# A nanobody against a MaoC family dehydratase: mutations across a mixed greasy and acidic site

The target is a MaoC family dehydratase from Pseudonocardia, and the site asks a binder to do two jobs at once. One part is nonpolar: Val71, Leu94, Val104 and the stretch from Pro98 to Pro101. Beside it lies an acidic part, with Glu83, Asp86, Asp88 and Glu92. The only basic residue at the site is Lys69. A good partner must cover the greasy surface while giving the charged and polar groups something suitable to face.

Target sequence: MTRTFSQQDMDDFGVASGGTGLIHTEPEFAAATPFGKTLVQGVYLLAVIEKELYARVPEWAARGSLEVKFVSPVTEGTPFTVEITDVDGGWEILAATPAGPAVVGAARLRPA

The binder is a nanobody, numbered here sequentially along its chain. In the starting design, CDR1 and CDR3 place Val33, Trp95 and Val97 against the nonpolar part, helped by framework Trp47. CDR2 runs along the acidic part, and Asp98 of CDR3 pairs with Lys69.

Starting design: EVQLVESGGGLVQAGGSLRLSCVASGIIGDDQVFAWYRQPPGNERDWVATIGEETILYADSVKGRFTVSRDNAKNTLYLQMNSLEPEDTATYYCWDVDDNIWGQGTLVTVSS

Modelled complex:
């Protein structure tokens, strides 16, 4: 799955979630940083990954366990690709942009 | 103290092939995520590829020409580079994404 995040998407998510720091919502503030653009909220990236897991994995809501590391930022308008791959004992999560891995981790089901 | 040592760089003519190695001193097996980056002279580092347990991702600029692989018995990652172009000239770095450890780099020069 691949998508982008517009400034409007991030502003709307900030209102809904409380993630309204200047680095996420103010392009002029972000332009002064090394990133040059606003950054997608970490929780928003997680929400996208969780949505893919809900769609793929039966019982995810009741039994899912997701552990990730945020290893690079994702800027406004940059393609974000989520790969979920079957591995022994669960699923490998690799999400990347053209700049490299952004979120890495693992998903599994807790015992019933 | 995990350390990464890249090798295999050198001078090669356009159209040629080269295989880079990255030897780690303590890679923990199958689930460790690694990446290759390259830094052209005078430029920022560019992502090349990421390899996880089962997932492999490539930058668009190298798809079909470069192949990443791993040999866990030797604690070694490989980057096979085919159909090399002068634009591939860079210092190539191996990155342990999970532990945030970089190698020292190996220089690849592609002449026309």
């Amino acid at each position: 799955m691949t998508r982008t995040f517009s400034q409007q998407d991030m502003d709307d998510f900030g209102v809904a979630s409380g993630g309204t720091g200047l680095i996420h919502t103010e392009p002029e503030f972000a332009a002064a940083t090394p990133f040059g653009k606003t950054l997608v909220q970490g929780v928003y990236l997680l929400a996208v990954i969780e949505k893919e897991l809900y769609a793929r994995v039966p019982e995810w809501a009741a039994r899912g366990s997701l552990e990730v590391k945020f290893v690079s930022p994702v800027t406004e308008g940059t393609p974000f690709t989520v790969e979920i791959t079957d591995v022994d004992g669960g699923w490998e999560i690799l999400a990347a942009t053209p700049a490299g891995p952004a979120v890495v981790g693992a998903a599994r089901l807790r015992p019933a | 103290e995990v350390q990464l040592v890249e090798s295999g760089g050198g001078l090669v003519q356009a159209g040629g092939s080269l295989r880079l190695s990255c030897v780690a001193s303590g890679i923990i097996g199958d689930d460790q995520v690694f990446a290759w980056y390259r830094q052209p002279p005078g430029n920022e580092r560019d992502w090349v590829a990421t390899i996880g347990e089962e997932t492999i991702l490539y930058a668009d600029s190298v798809k079909g020409r470069f192949t990443v692989s791993r040999d866990n018995a030797k604690n070694t990652l490989y980057l096979q580079m085919n159909s090399l172009e002068p634009e591939d000239t860079a210092t190539y770095y191996c990155w342990d994404v999970d532990d945030n450890i970089w190698g020292q780099g190996t220089l690849v020069t592609v002449s026309s």

All structures and outcomes here were computed, not measured; the binding effects are plausible, but they remain predictions.

## Val33Lys

The first design carried Val33Lys, in CDR1, and its predicted affinity fell sharply, so the starting design remained the running best. Val33 of the binder sits against Leu94 and Val104 of the target, a wholly nonpolar contact. The model could not place the lysine variant with confidence. The likely reason is that lysine brings a positive charge to a spot that offers it only greasy neighbors.

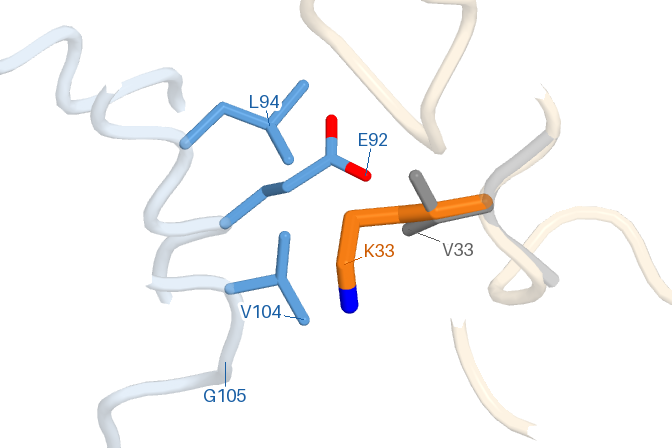
Close-up of Val33Lys laid onto the earlier design's pose, with the old side chain in gray, the new one in orange and target residues Glu92, Leu94, Val104 and Gly105 in blue. In every panel, a dashed line is a polar contact in that particular model; the description keeps to bonds found in a majority of the models.

## Gly52Phe

Gly52Phe, in CDR2, was predicted to be strongly deleterious, and the starting design was kept. Gly52 makes only slight contact with the target's Glu92 and Leu94. With phenylalanine there, no reliable placement emerged. A large aromatic ring probably needs more room than a glycine leaves at this close approach.

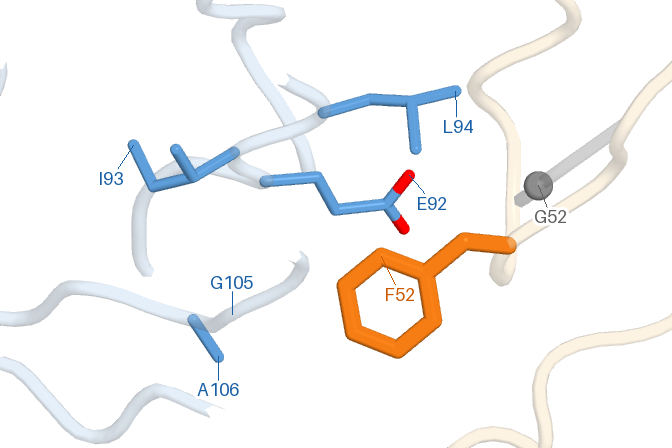
Close-up of Gly52Phe, with target residues Glu92, Ile93, Leu94, Gly105 and Ala106.

## Gly52Pro, Glu53Tyr, Thr55Ser and Asp98Tyr

This design combined three CDR2 mutations, Gly52Pro, Glu53Tyr and Thr55Ser, with Asp98Tyr in CDR3; a large predicted loss followed, and none was carried forward. In the running best, Glu53 rests on Val87, Thr55 hydrogen-bonds to Thr85 and Glu92, and Asp98 forms a salt bridge with Lys69. Tyrosine cannot supply that negative charge, which may have contributed, but the four changes came together and the share of each is unknown.

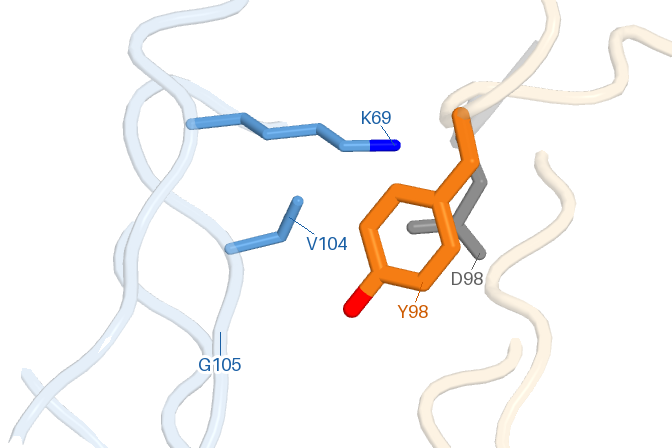
Close-up of Asp98Tyr laid onto the earlier design's pose, with target residues Lys69, Val104 and Gly105.

## Gly52Leu and Leu57Met

Gly52Leu and Leu57Met, both in CDR2, sent predicted affinity down steeply, leaving the running best unchanged. Leu57 lies against the target's Glu83, and methionine is also nonpolar and flexible, so that swap looks mild on paper. Bulk at position 52 is the likelier problem, though the pair was not separated and the variant's own contacts could not be modelled reliably.

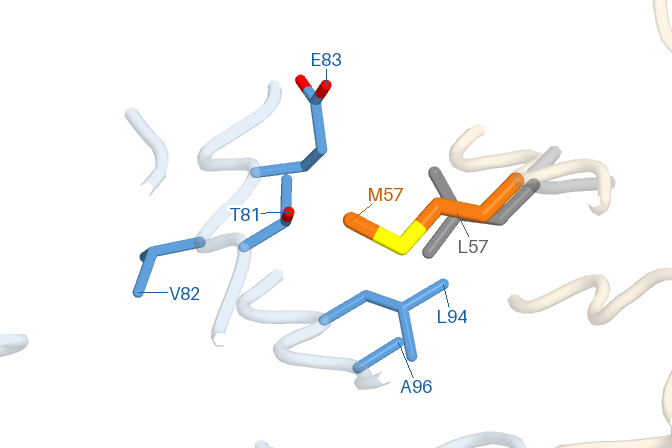
Close-up of Leu57Met, with target residues Thr81, Val82, Glu83, Leu94 and Ala96.

## Thr55Met

Thr55Met, tested alone in CDR2, was predicted to be highly deleterious and was dropped. Thr55 is among the busiest binder residues: it touches Glu83 and Leu94, its side chain hydrogen-bonds to Thr85 and Glu92, and its backbone also bonds to Glu92. Methionine has no hydroxyl, so it probably could not replace the side-chain hydrogen bonds.

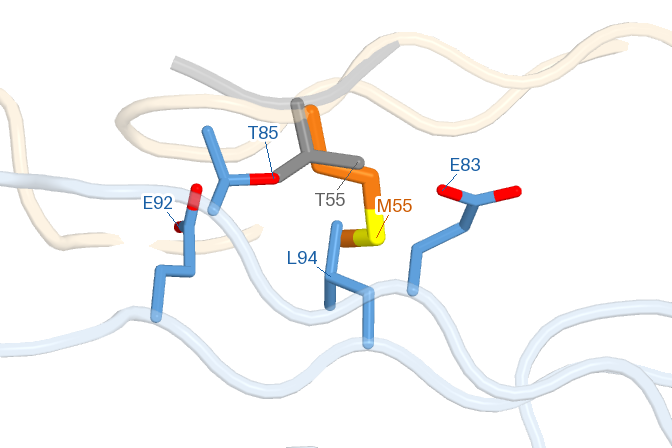
Close-up of Thr55Met laid onto the earlier design's pose, with target residues Glu83, Thr85, Glu92 and Leu94.

## Thr50Ser, Glu53Gly, Leu57Phe and Asp98Ser

With Thr50Ser, Glu53Gly and Leu57Phe in CDR2 and Asp98Ser in CDR3, the predicted loss was again large, and the starting design held its place. Thr50 contacts Pro101, Glu53 contacts Val87, Leu57 contacts Glu83, and Asp98 pairs with Lys69. Two of the replacements trim side chains and one removes a charge, so lost contact may be part of the answer. Nothing here isolates which change mattered.

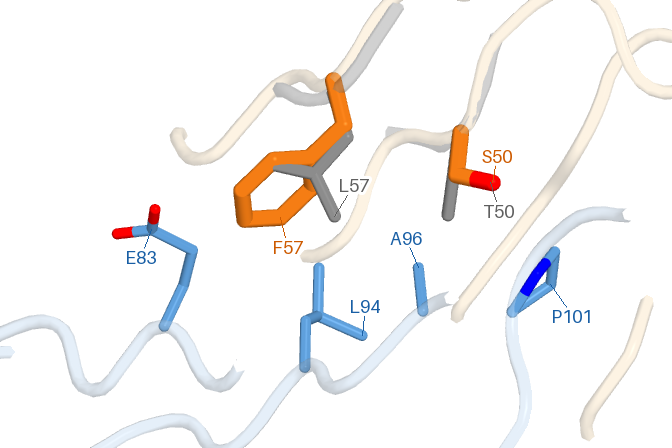
Close-up of Leu57Phe and Thr50Ser laid onto the earlier design's pose, with target residues Glu83, Leu94, Ala96 and Pro101.

## Glu54Leu

Glu54Leu, in CDR2, brought a steep drop in predicted affinity and was not kept. Glu54 of the binder lies on Val87 and uses its backbone to hydrogen-bond to Glu92. Leucine could in principle do both, so the known contacts do not explain the result, and the variant itself had no dependable placement to consult.

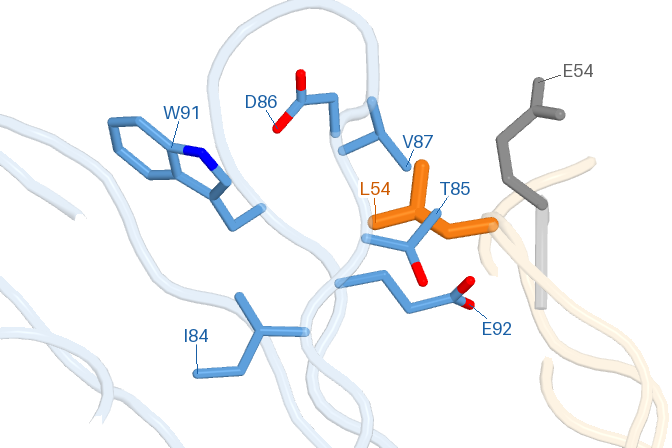
Close-up of Glu54Leu laid onto the earlier design's pose, with target residues Ile84, Thr85, Asp86, Val87, Trp91 and Glu92.

## Glu53Lys

The neighboring mutation, Glu53Lys, was also predicted to be markedly deleterious, so Glu53 stayed. It touches Val87 and makes a backbone hydrogen bond to Glu92. A positive charge near the target's acids might have been expected to help, so simple charge reasoning does not account for this outcome. The model gave no trustworthy view of the lysine.

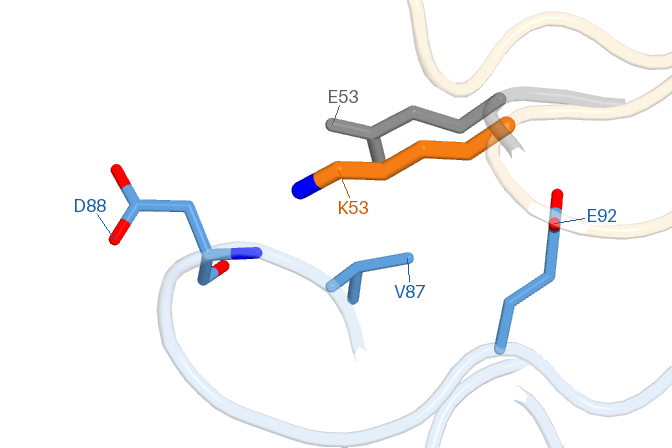
Close-up of Glu53Lys laid onto the earlier design's pose, with target residues Val87, Asp88 and Glu92.

## Val33Asn, Thr50Val, Gly52Phe and Thr55Ser

Val33Asn in CDR1 joined Thr50Val, Gly52Phe and Thr55Ser in CDR2, and predicted affinity fell far below that of the running best, which stood. Gly52Phe had already been harmful by itself in the predictions, and it may dominate here too. Asparagine would also set a polar group against Leu94 and Val104. How much the changes at positions 50 and 55 added cannot be told.

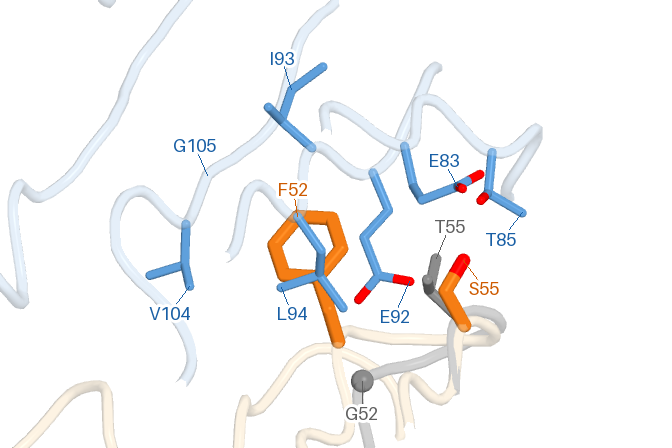
Close-up of Thr55Ser and Gly52Phe laid onto the earlier design's pose, with target residues Glu83, Thr85, Glu92, Ile93, Leu94, Val104 and Gly105.

## Thr55Tyr

Thr55Tyr was predicted to be severely deleterious, and threonine was retained. Tyrosine does carry a hydroxyl, but on a far larger, aromatic side chain. Since Thr55 is already in contact with Glu83, Thr85, Glu92 and Leu94, size is the probable obstacle.

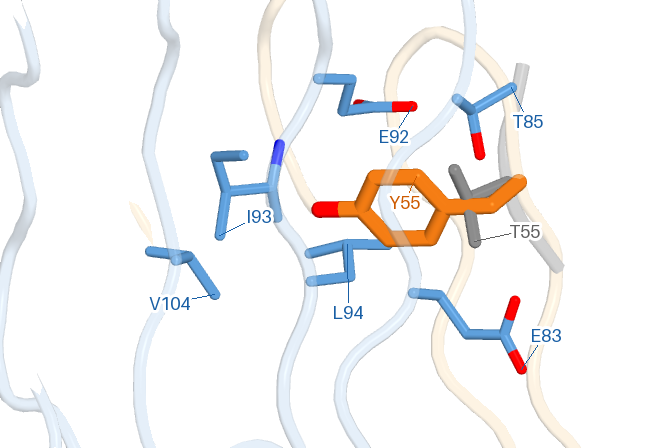
Close-up of Thr55Tyr laid onto the earlier design's pose, with target residues Glu83, Thr85, Glu92, Ile93, Leu94 and Val104.

## Thr55Ala

Thr55Ala, at the same CDR2 position, also cost a great deal of predicted affinity, and the running best did not change. Alanine is small enough to fit but has no hydroxyl, so the side-chain hydrogen bonds to Thr85 and Glu92 would be lost. That is the simplest reading, although the variant's pose was too uncertain to confirm it.

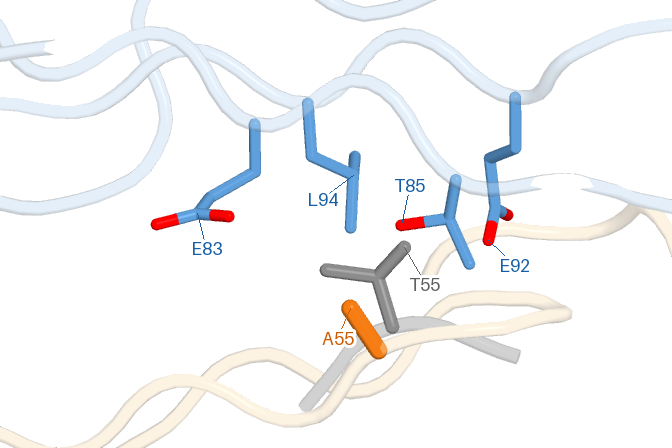
Close-up of Thr55Ala laid onto the earlier design's pose, with target residues Glu83, Thr85, Glu92 and Leu94.

## Thr50Ile and Gly52Ser

Thr50Ile and Gly52Ser, both in CDR2, gave another large predicted loss, and neither was adopted. Thr50 rests on Pro101, a nonpolar neighbor that isoleucine might be expected to suit. Serine is small, yet it still adds a side chain where glycine has none, which may matter so close to the target. The two effects remain tangled.

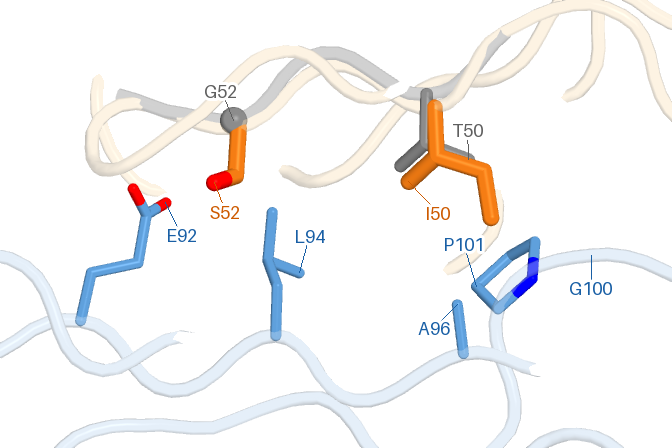
Close-up of Thr50Ile and Gly52Ser laid onto the earlier design's pose, with target residues Glu92, Leu94, Ala96, Gly100 and Pro101.

## Gly52Tyr and Glu53His

Gly52Tyr and Glu53His were together predicted to be strongly deleterious, so the starting design continued as the running best. Tyrosine puts another bulky ring at position 52, beside Glu92 and Leu94, and crowding is a reasonable suspicion. Histidine replaced the glutamate that touches Val87, and its contribution cannot be separated.

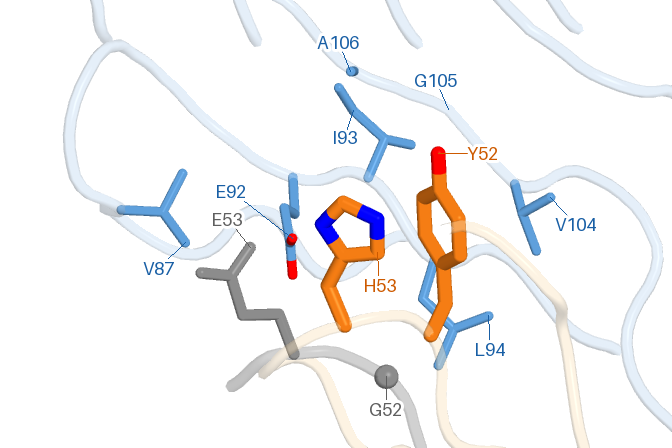
Close-up of Gly52Tyr and Glu53His, with target residues Val87, Glu92, Ile93, Leu94, Val104, Gly105 and Ala106.

## Asp30Ser

Asp30Ser, in CDR1, was predicted to be beneficial by a plain margin, and it became part of the running best. Neither the aspartate nor the serine makes a lasting contact with the target, so the interface does not explain the gain. Removing a negative charge from a binder that faces an acidic site may help at a distance, but that is only a possibility.

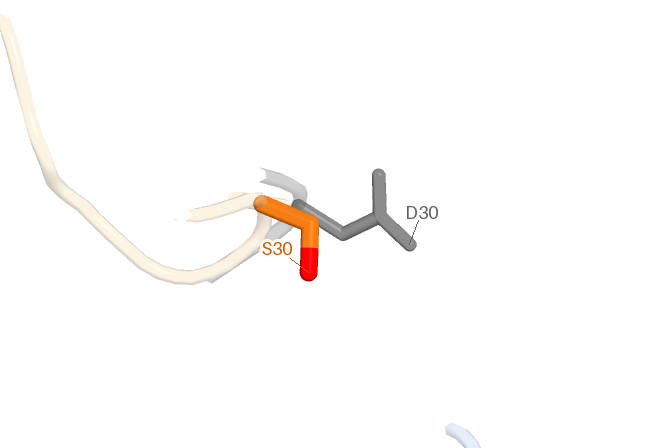
Close-up of Asp30Ser, where no target residue is close enough to be drawn.

## Glu54Arg

Glu54Arg, added to the design with Ser30, raised predicted affinity clearly and was carried forward. The glutamate had touched Val87 and made a backbone hydrogen bond to Glu92. The arginine kept both, while its side chain gained a hydrogen bond to the backbone of Asp86 and a salt bridge with Asp88. Swapping a negative for a positive charge beside the target's acids is the likely source of the gain.

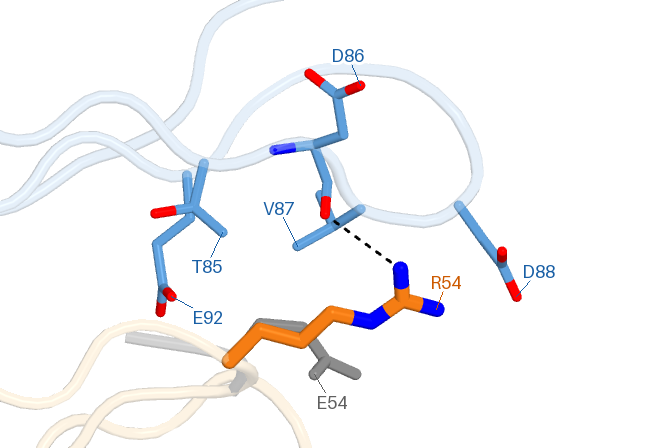
Close-up of Glu54Arg, with target residues Thr85, Asp86, Val87, Asp88 and Glu92.

## Leu57Lys

Leu57Lys, in CDR2, was predicted to be about neutral, so the running best kept its leucine. That leucine lay on Leu94; the lysine turned to Glu83 instead and formed a salt bridge. Elsewhere Trp95 gained contact with Val71, but Thr50 lost Leu94 and Pro101. The new charge pairing was probably offset by the lost nonpolar contact.

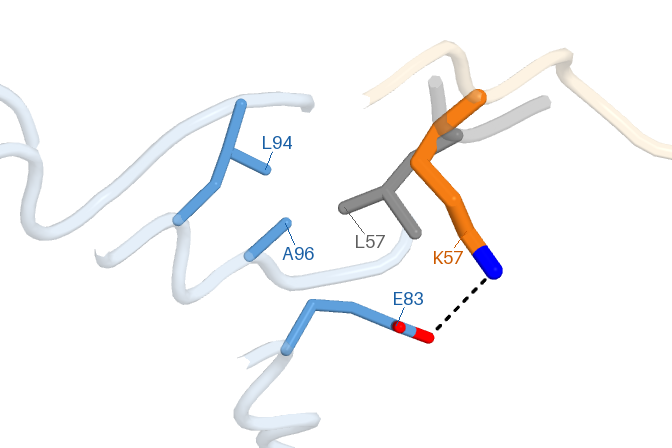
Close-up of Leu57Lys, with target residues Glu83, Leu94 and Ala96.

## Asp31Lys and Glu53Arg

Asp31Lys in CDR1 and Glu53Arg in CDR2 together produced a clear predicted gain, and both joined Ser30 and Arg54 in the running best. Asp31 had only grazed Glu92, and Lys31 has no lasting contact. Arg53 kept the touch on Val87 and the backbone bond to Glu92, and its side chain added a hydrogen bond to the backbone of Asp88. Replacing two acids with bases probably suits this acidic surface, but the pair was never split. Glu53Lys had failed in the earlier background, so position 53 does not simply reward any positive charge.

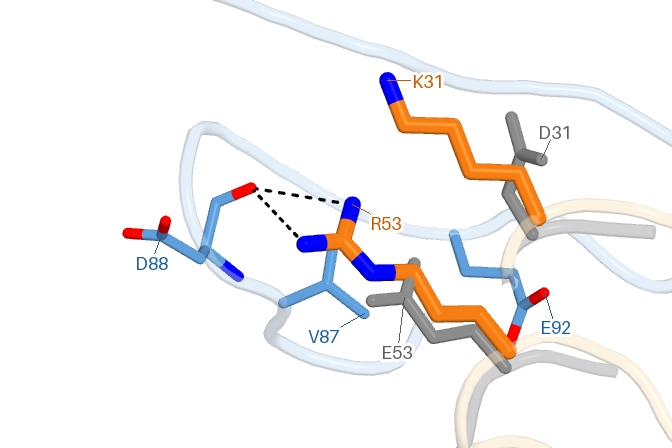
Close-up of Glu53Arg and Asp31Lys, with target residues Val87, Asp88 and Glu92.

## Gln32Asn, Thr50Leu, Ile56Lys and Asp98Thr

Gln32Asn in CDR1, Thr50Leu and Ile56Lys in CDR2, and Asp98Thr in CDR3 were predicted to be beneficial as a set, by a plain margin, and all four were kept. Positions 32 and 56 have no lasting target contact before or after. Leu50 still met Leu94 and Pro101, now with a larger nonpolar side chain, which may suit them better. Thr98 gave up the salt bridge with Lys69 but kept the backbone hydrogen bond. Nearby, Tyr37 gained Pro101, Trp47 gained Ala96 and Trp95 gained Val71. No single mutation can claim the credit.

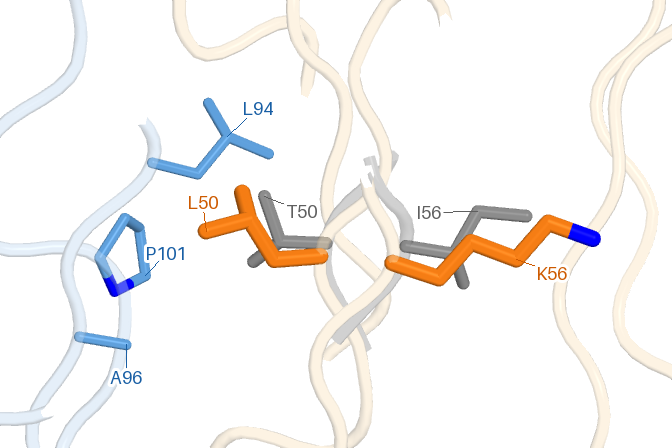
Close-up of Thr50Leu and Ile56Lys, with target residues Leu94, Ala96 and Pro101.

## The overall best design

This last design was the best overall, with predicted affinity far above that of the starting design and a confidently modelled interface. It carries Asp30Ser, Asp31Lys, Gln32Asn, Thr50Leu, Glu53Arg, Glu54Arg, Ile56Lys and Asp98Thr.

Final design: EVQLVESGGGLVQAGGSLRLSCVASGIIGSKNVFAWYRQPPGNERDWVALIGRRTKLYADSVKGRFTVSRDNAKNTLYLQMNSLEPEDTATYYCWDVTDNIWGQGTLVTVSS

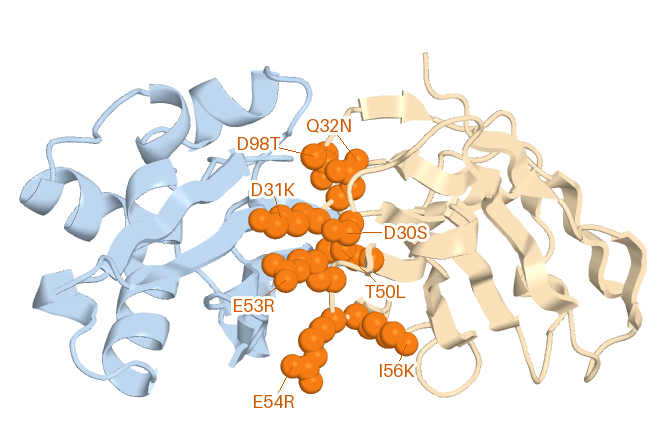
The whole final complex, with the target in pale blue, the binder in pale orange and the side chains that differ from the start as orange spheres.

## What this target wants from a binder

The predictions favor a nonpolar core. Val33 against Leu94 and Val104, Val97 against Val71 and Pro101, and Trp95 against Val71 form its center, with framework Tyr37 and Trp47 covering the stretch from Ala96 to Pro101. Lysine at position 33 is best avoided. Leucine at position 50 fits this picture, but it was tested only alongside other changes.

Along the acidic part, they favor arginine at position 54, the clearest single lesson about charge, since leucine there did badly. Arginine at 53 also looks favorable, though it arrived with Asp31Lys, and lysine at 53 failed in an earlier background.

Position 55 calls for a small side chain with a hydroxyl: threonine held up, while methionine, tyrosine and alanine each failed alone. Position 52 seems best left as glycine; phenylalanine failed alone, and every other replacement failed in company. Leucine at 57 is sound, with lysine roughly equal. At position 98, the salt bridge with Lys69 appears dispensable in the final setting, where the backbone hydrogen bond remains.